# Designing an antibody Fv against ComFB

The target is competence protein ComFB from Piscirickettsiaceae, possibly a single domain of it.

Target sequence: MAMDTVHNYYERLIFNEIKEKYGDNIDENQAADMACIALNRIAPRYIRYDIDMSFYMSTDEHWEIQKRVTKAVKKAYKKVKD

Starting Fv, with its heavy chain (HC) and light chain (LC) each numbered sequentially: VH: QVQLQESGPGLVKPSETLSLTCTVSGGSISLSLDSLGWIRQPPGKGLEWIGSILFAGFTLYNPSLKSRVTISVDTSKNQFSLKMNSMTAADTAVYYCARERLTKKKKGKKERGGLDTYWGQGTLVTVSS VL: QSALTQPPSVSGAPGQRVAISCTGSSAEIRLSNYVHWYQQLPRTAPKLLIYGVSKRASGVPDRFSGSQSGTSASLVITGLQPEDEADYFCQSIDAKTYALVFGTGTKVTVL

Predicted structure:
Amino acid sequence: MAMDTVHNYYERLIFNEIKEKYGDNIDENQAADMACIALNRIAPRYIRYDIDMSFYMSTDEHWEIQKRVTKAVKKAYKKVKD
Amino acid sequence: QVQLQESGPGLVKPSETLSLTCTVSGGSISLSLDSLGWIRQPPGKGLEWIGSILFAGFTLYNPSLKSRVTISVDTSKNQFSLKMNSMTAADTAVYYCARERLTKKKKGKKERGGLDTYWGQGTLVTVSS
Amino acid sequence: QSALTQPPSVSGAPGQRVAISCTGSSAEIRLSNYVHWYQQLPRTAPKLLIYGVSKRASGVPDRFSGSQSGTSASLVITGLQPEDEADYFCQSIDAKTYALVFGTGTKVTVL
Repeated sequence: MAMDTVHNYYERLIFNEIKEKYGDNIDENQAADMACIALNRIAPRYIRYDIDMSFYMSTDEHWEIQKRVTKAVKKAYKKVKD
Repeated sequence: QVQLQESGPGLVKPSETLSLTCTVSGGSISLSLDSLGWIRQPPGKGLEWIGSILFAGFTLYNPSLKSRVTISVDTSKNQFSLKMNSMTAADTAVYYCARERLTKKKKGKKERGGLDTYWGQGTLVTVSS
Repeated sequence: QSALTQPPSVSGAPGQRVAISCTGSSAEIRLSNYVHWYQQLPRTAPKLLIYGVSKRASGVPDRFSGSQSGTSASLVITGLQPEDEADYFCQSIDAKTYALVFGTGTKVTVL
């Protein structure tokens, strides 16, 4: 269904950051809590196809997006470890 | 010092499937920061992009090859792979793997996005009966 | 078919300036954010020189520069040196297919 393609661009980026940077230090429930916290800290960007956003992205824009994701996930980690 | 190395058969028969693996050493694959690609070059000719896994894990393929190409990554083994079905003599080429890594570059007090690239040495694949 | 057209060859004496054009075959090729330039020495893998139209890769000397205007991009080599003799390829993205596309290649000869 076409509606099933609608998603927040940041979802996969946040999930990958959690796994890559913090996966050894957290369990599944903590990872899910971190995902919720991090997603709520970044203004969502709803799209249907990731390539439509990525196609126009310069390395500067990509770096800024990665910085937002890194910061949000770091804050989320601190909250689940408090 | 990050290095990429292609491995796989140098000779493939017509209609068979090519399987190549790229092993990354001296560093890790990051799905957040890396684009991982396969490029080929027929002897004496130009470069042709085959496909890439882009950051966040989604994959793009050259439309002319898409029906017979699969690219995959195994981050636990620090490897990514190419499979290409239905090989013909026209597919004879040097096959390269490549990684583009997003990096932080500073210019004065501004933080900017930069790019480091790494290519394997290439492996010749000959399609012949 | 989308293509990026480059001159087949250019030449110059040591110390001179050479320029290599890279032109999209249609307006659907986007050159503004994704123009890379590669140098390929004989029997070696390509090496990135310029990314994002005009940014130099690490270790690339100032005599290499890139620019773009409209559907065309340019790589300029000033102060040409013997080690610059190589093949040069541009790369961009086809806006219609999202495919990465290489240019046809330019052989630079140092006289």

All structures and binding effects here are computed predictions, not experimental findings.

## Round 1: HC Glu111→Asp

Does HC Glu111→Asp improve predicted binding, or is it a liability?

Result: Neither; it is predicted to be neutral, so the starting design remains the current lead. In CDR-H3, Glu111 forms a salt bridge with target Lys67. The shorter aspartate loses it and rests against target Trp63, while LC Tyr34 gains packing and a hydrogen bond with target Tyr56. These gains may offset the loss.

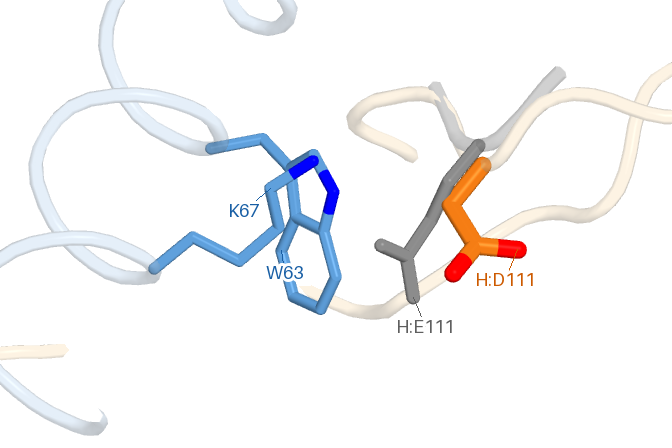
HC Glu111→Asp beside target Trp63 and Lys67, with the old side chain gray, the new one orange and target residues blue. Each close-up shows one of several predicted models, with close polar atoms joined by dashes; only those that persist from model to model count as bonds in the text.

## Round 2: HC Leu31→Phe and HC Gly113→His

With HC Leu31→Phe and HC Gly113→His, would the modelled binder hold the target more firmly?

Result: No, far less firmly in the model, and both are dropped. Leu31 in CDR-H1 only grazes target Asn16 and Glu20, whereas the backbone of Gly113 in CDR-H3 hydrogen-bonds to target Thr59 and Asp60. The variant has no reliable docking position. Either new ring could crowd the interface, and this round cannot separate them.

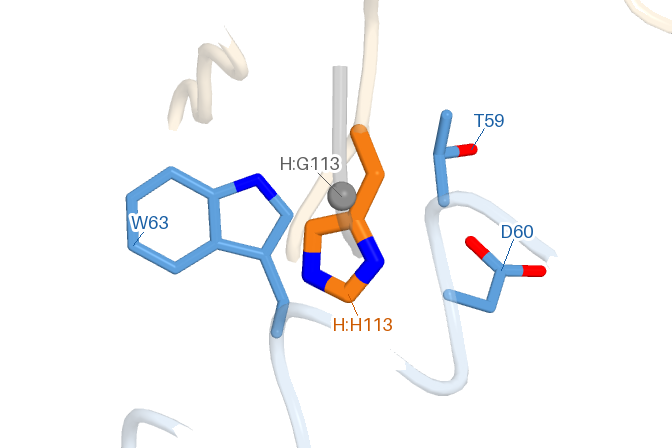
HC Gly113→His with target Thr59, Asp60 and Trp63.

## Round 3: HC Leu102→Arg and LC Ala95→Tyr

Would ordering HC Leu102→Arg with LC Ala95→Tyr give me a better predicted binder?

Result: No, a much worse one by prediction, and neither is kept. Leu102 in CDR-H3 lies against target Thr59, His62 and Trp63, while Ala95 in CDR-L3 just brushes target Phe55. The model cannot place the variant confidently. Burying a charge at the leucine's site could be costly, but the bulky tyrosine may also be responsible.

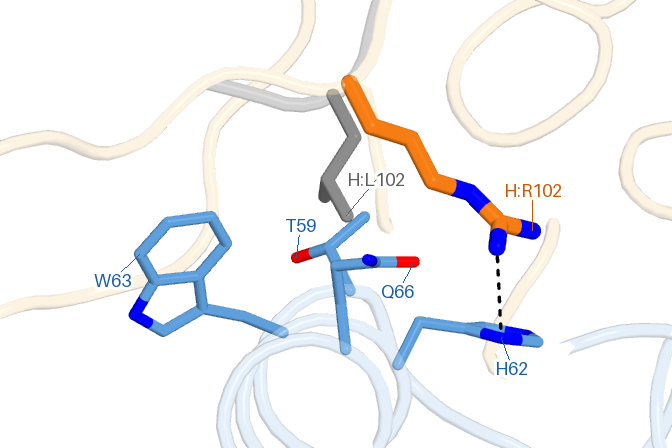
HC Leu102→Arg with target Thr59, His62, Trp63 and Gln66.

## Round 4: LC Tyr51→Leu

Does LC Tyr51→Leu reduce the binder's predicted affinity?

Result: Yes, it reduces predicted affinity, so tyrosine stays. This framework residue packs against target Thr59, and leucine makes no lasting contact. LC Lys55 also loses its bonds to target Thr59 and Asp60, and HC Phe58 loses contact with target Ser54. The ring probably supports the surrounding interface as well as touching the target.

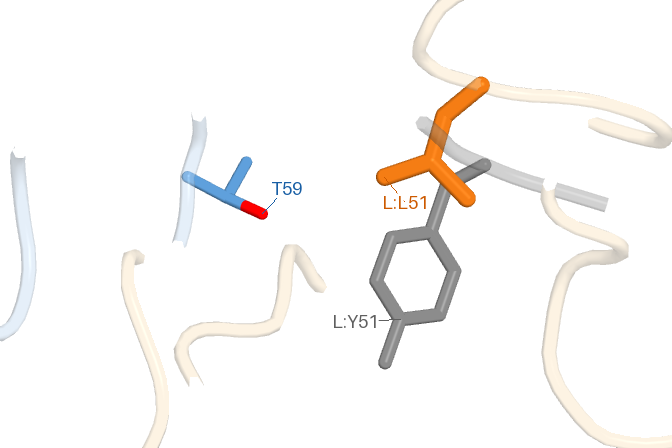
LC Tyr51→Leu with target Thr59.

## Round 5: LC Asn33→Tyr

If I introduce LC Asn33→Tyr, does predicted binding go down?

Result: No, it holds steady in the model, and the current lead stands. Asn33 in CDR-L1 has no consistent contact here, while tyrosine reaches target Tyr56. Aromatic rings pair readily, but this added contact brings no clear gain.

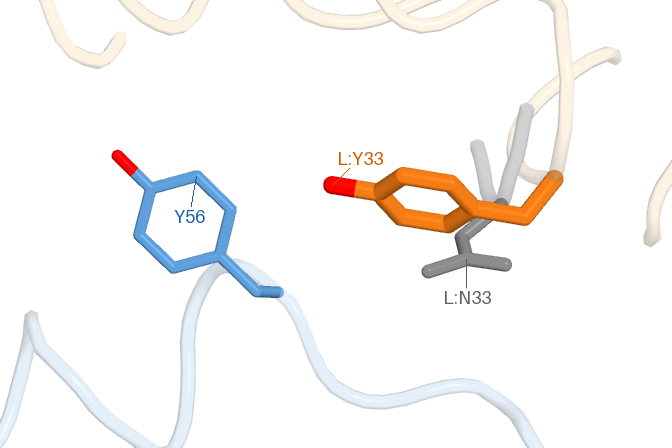
LC Asn33→Tyr with target Tyr56.

## Round 6: HC Ser32→Glu and HC Leu102→Tyr

Do HC Ser32→Glu and HC Leu102→Tyr improve predicted binding, or are they a liability?

Result: Together they are a severe predicted liability and are discarded. Ser32 in CDR-H1 hydrogen-bonds to target Glu20, and Leu102 fits against target Thr59, His62 and Trp63. No dependable arrangement emerges for the variant. Glutamate might be repelled by Glu20, or tyrosine might overfill the leucine's space.

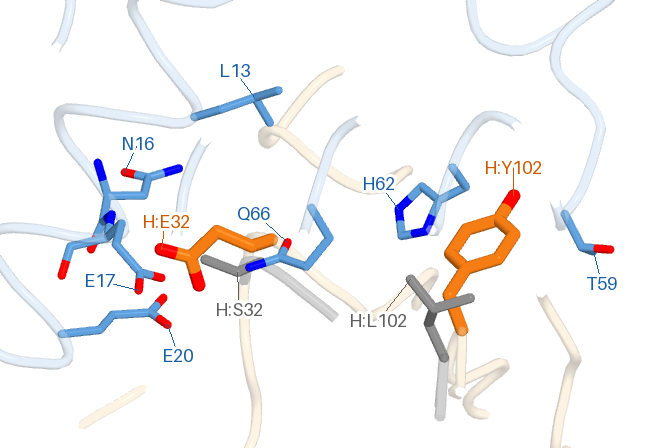
HC Ser32→Glu and HC Leu102→Tyr with target Leu13, Asn16, Glu17, Glu20, Thr59, His62 and Gln66.

## Round 7: HC Gly113→Leu

With HC Gly113→Leu, would the modelled binder grip the target more firmly?

Result: No, the predicted grip is far weaker, and glycine stays. This change alone leaves the docking uncertain. Glycine brings the CDR-H3 backbone close enough to bond with target Thr59 and Asp60, an approach that a side chain may obstruct.

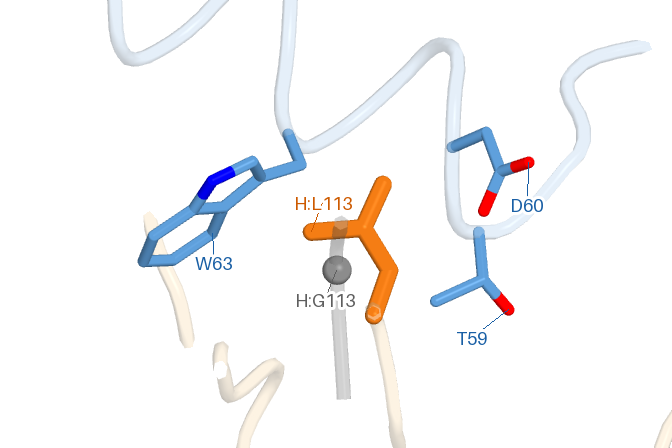
HC Gly113→Leu with target Thr59, Asp60 and Trp63.

## Round 8: HC Gly113→Asn

Would ordering HC Gly113→Asn give me a better predicted binder?

Result: No, a far worse one in the model, and it is set aside. Asparagine could in principle bond to target Thr59 and Asp60, as the glycine backbone does, yet no convincing complex forms. Polar and nonpolar replacements both fare badly, suggesting a need for glycine's small size or backbone flexibility.

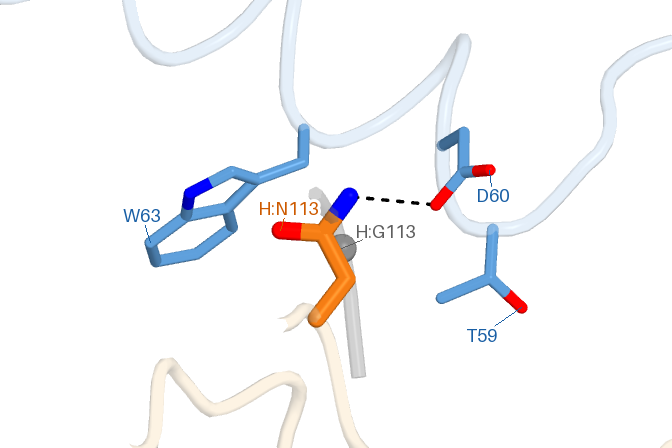
HC Gly113→Asn with target Thr59, Asp60 and Trp63.

## Round 9: HC Ser32→Phe

Does HC Ser32→Phe reduce predicted affinity for the target?

Result: Yes, predicted affinity falls sharply, so the current lead is unchanged. Serine hydrogen-bonds to target Glu20, which a phenyl ring cannot do, and the variant has no trustworthy placement. The ring may be too large for this partly polar spot on the target helix.

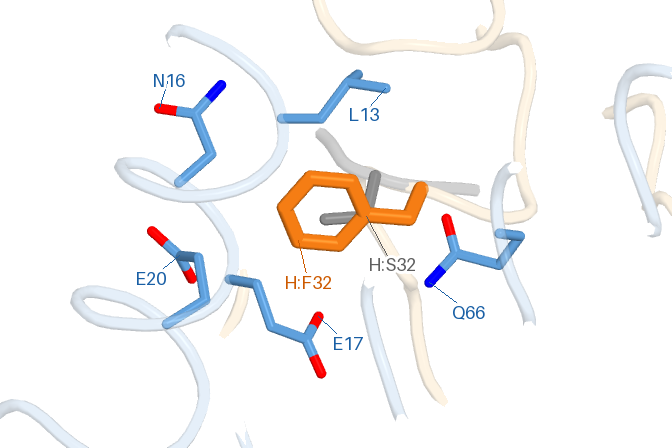
HC Ser32→Phe with target Leu13, Asn16, Glu17, Glu20 and Gln66.

## Round 10: HC Phe58→Ser

So if I introduce HC Phe58→Ser, does predicted binding go down?

Result: No, predicted binding goes up by a large margin, and this variant becomes the current lead. Phe58 in CDR-H2 lies against target Asp50, Ile51 and Ser54, whereas serine keeps only Ile51. Elsewhere, HC Leu54 now packs against target Ser54 and Phe55, and LC Ile93 reaches target Tyr56.

Removing the ring plausibly lets these other residues settle closer, and a hydroxyl should suit the acidic Asp50 better. A side chain can touch the target extensively and still hinder the overall fit.

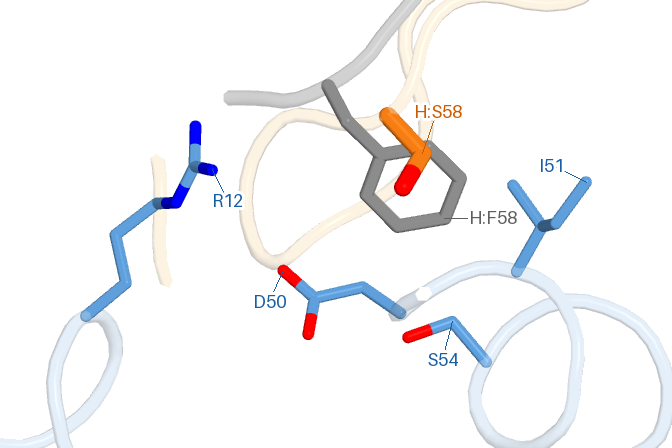
HC Phe58→Ser with target Arg12, Asp50, Ile51 and Ser54.

## Round 11: HC Ser32→Asn

Does HC Ser32→Asn improve predicted binding, or is it a liability?

Result: It improves predicted binding and joins Ser58 in the current lead. Since round 10, Ser32 bonds through its backbone to target His62. Asparagine keeps that link, packs against target Leu13, and hydrogen-bonds to the Leu13 backbone and to target Asn16. A compact, neutral amide seems to offer useful reach without phenylalanine's bulk or glutamate's charge, though those were tried on the starting design, and glutamate only in a pair.

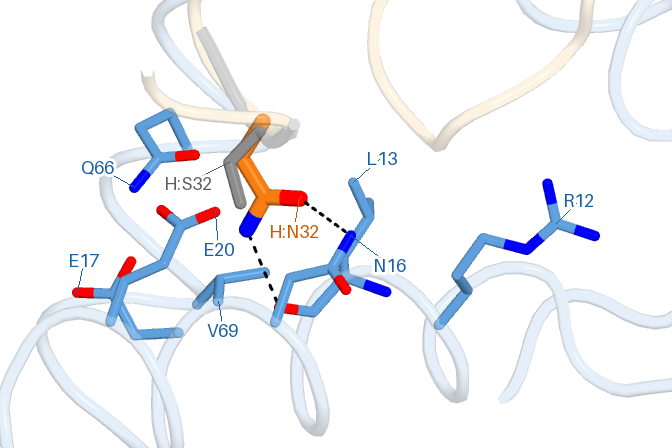
HC Ser32→Asn with target Arg12, Leu13, Asn16, Glu17, Glu20, Gln66 and Val69.

## Round 12: HC Thr103→Val and LC Tyr98→Arg

With HC Thr103→Val and LC Tyr98→Arg, would the modelled binder hold on more firmly?

Result: Yes, more firmly in the model, and both enter the current lead. In CDR-H3, valine only skims target Trp63, as threonine does. In CDR-L3, Tyr98 packs against target Ile51 and Phe55 and hydrogen-bonds to Asp52. Arginine keeps Ile51, trades Phe55 for target Tyr49, and forms a salt bridge with Asp52.

CDR-H2 contacts shift too. HC Leu54 meets target Asp50, HC Phe55 leaves target His62, and HC Ala56 gains target Leu13 while switching its backbone bond from target Arg12 to Asn16. The new charge pair is a plausible contributor, but neither change is tested alone.

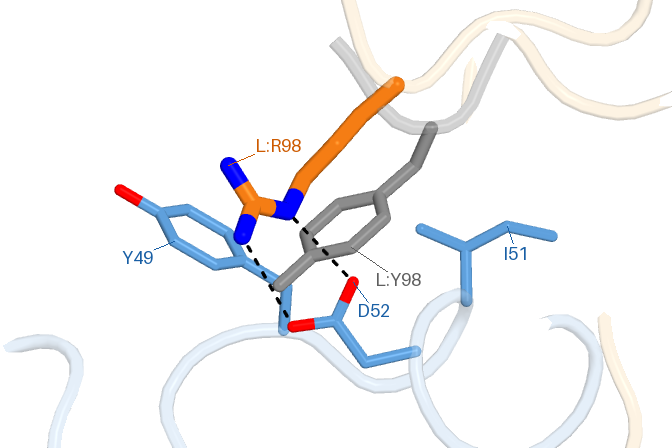
LC Tyr98→Arg with target Tyr49, Ile51 and Asp52, the old binder overlaid on the new pose.

## Round 13: LC Ile93→Met

Would ordering LC Ile93→Met give me a better predicted binder than I have now?

Result: No, an equivalent one by prediction, so isoleucine stays. Both CDR-L3 side chains cover target Ile51 and Phe55. Methionine gives up target Ser54, while HC Phe55 regains target His62 and HC Ala56 touches target Arg12. This hydrophobic patch appears to accept either shape.

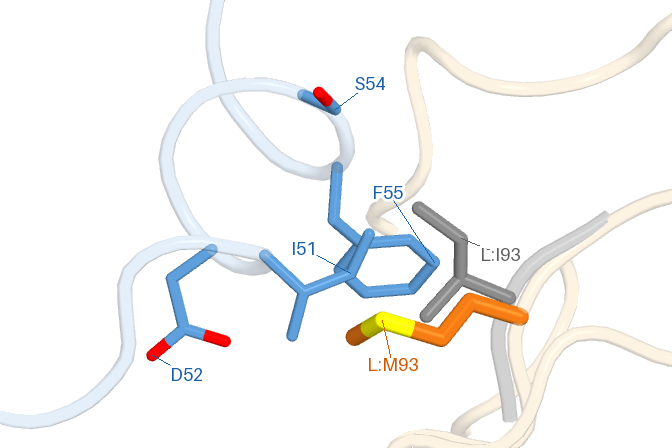
LC Ile93→Met with target Ile51, Asp52, Ser54 and Phe55.

## Round 14: LC Lys55→Asn

Does LC Lys55→Asn reduce the binder's predicted affinity?

Result: No, it leaves predicted affinity about as it is, and is not adopted. Lys55 in CDR-L2 hydrogen-bonds to target Thr59 and forms a salt bridge with Asp60. Asparagine keeps neither, and HC Gly113 also loses its bond to Thr59. The contacts do not explain why this costs so little.

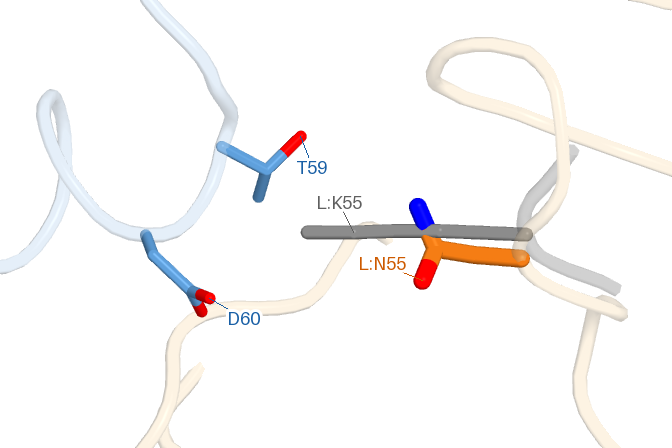
LC Lys55→Asn with target Thr59 and Asp60.

## Round 15: HC Ser30→Gly

If I introduce HC Ser30→Gly, does predicted binding drop?

Result: No, it holds steady in the model, and serine is retained. Ser30 in CDR-H1 hydrogen-bonds to target Glu20, which glycine hardly reaches. HC Phe55 regains contact with target His62. The lost bond may be worth little, or the new packing may compensate.

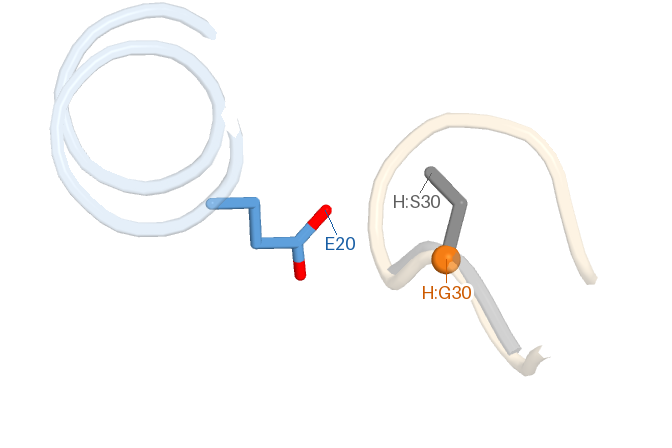
HC Ser30→Gly with target Glu20.

## Round 16: HC Arg112→His

Does HC Arg112→His improve predicted binding, or is it a liability?

Result: Neither; the prediction is neutral and the current lead stands. Arg112 in CDR-H3 lies against target Asp60 and forms a salt bridge with it. Histidine makes only glancing contact with target Asp60 and Trp63. The bridge may add little, as is common when water competes for the charges.

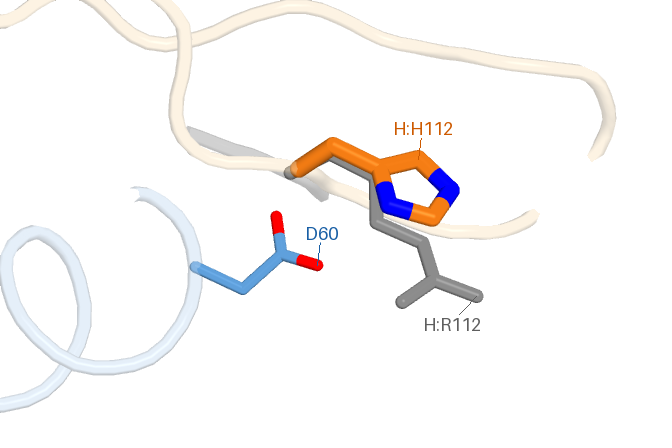
HC Arg112→His with target Asp60.

## Round 17: HC Arg112→Phe

With HC Arg112→Phe, would the modelled binder hold the target more firmly?

Result: No, about as firmly as before in the model, so arginine stays. Phenylalanine scarcely meets target Asp60, and neighbouring HC Glu111 loses its contacts with target Trp63 and Lys67. This stretch of the loop apparently contributes less than its charge pairs suggest.

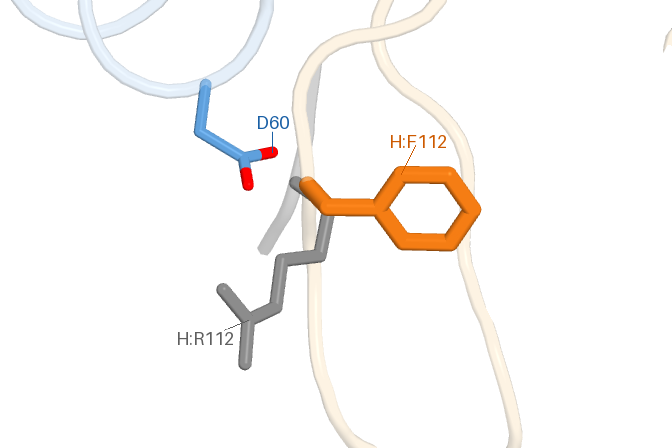
HC Arg112→Phe with target Asp60.

## Round 18: HC Arg112→Thr and LC Ala95→Arg

Would ordering HC Arg112→Thr with LC Ala95→Arg give me a better predicted binder?

Result: No, an equivalent one by prediction, and neither is carried forward. Threonine still packs against target Asp60 but cannot form the salt bridge. LC Arg95 keeps alanine's contact with target Phe55 and adds a hydrogen bond to target Tyr56. The effects may both be small or may cancel.

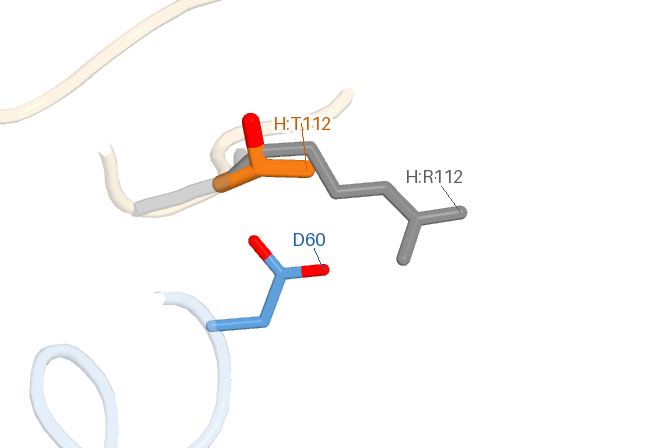
HC Arg112→Thr with target Asp60.

## What this target wants from a binder

The best design is the lead from round 12, carrying HC Ser32→Asn, HC Phe58→Ser, HC Thr103→Val and LC Tyr98→Arg. It is predicted to bind far better than the start, with a confidently modelled interface.

Final sequence: VH: QVQLQESGPGLVKPSETLSLTCTVSGGSISLNLDSLGWIRQPPGKGLEWIGSILFAGSTLYNPSLKSRVTISVDTSKNQFSLKMNSMTAADTAVYYCARERLVKKKKGKKERGGLDTYWGQGTLVTVSS VL: QSALTQPPSVSGAPGQRVAISCTGSSAEIRLSNYVHWYQQLPRTAPKLLIYGVSKRASGVPDRFSGSQSGTSASLVITGLQPEDEADYFCQSIDAKTRALVFGTGTKVTVL

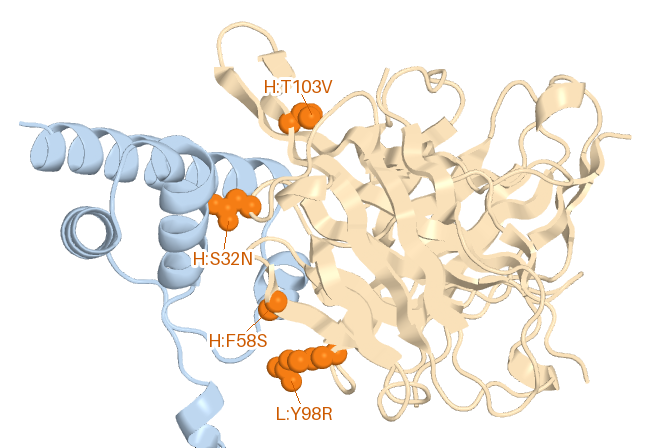
The final complex, with the target pale blue, the binder pale orange and side chains that differ from the start as orange spheres.

Around target Thr59 and Asp60, the predictions favor glycine at HC 113 for close backbone bonding and tyrosine at LC 51 for packing. Leucine at HC 102, against target His62 and Trp63, is the cautious choice, although its replacements are tested only in pairs.

Along the helix bearing target Leu13 and Asn16, they favor a compact neutral amide at HC 32. Around target Asp50 to Phe55, they favor a small polar residue at HC 58, where the final serine hydrogen-bonds to Asp50, with hydrophobic packing from HC Leu54 and from isoleucine or methionine at LC 93. Arginine at LC 98 complements target Asp52, though its predicted benefit is seen only alongside HC Val103.

The predictions argue against adding a side chain at HC 113, placing phenylalanine at HC 32 or HC 58, and swapping LC Tyr51 for leucine. HC 30, 111 and 112 and LC 33 and 55 tolerate the changes tried, so an individual salt bridge or hydrogen bond appears to matter less than room for the loops to fit closely against the target.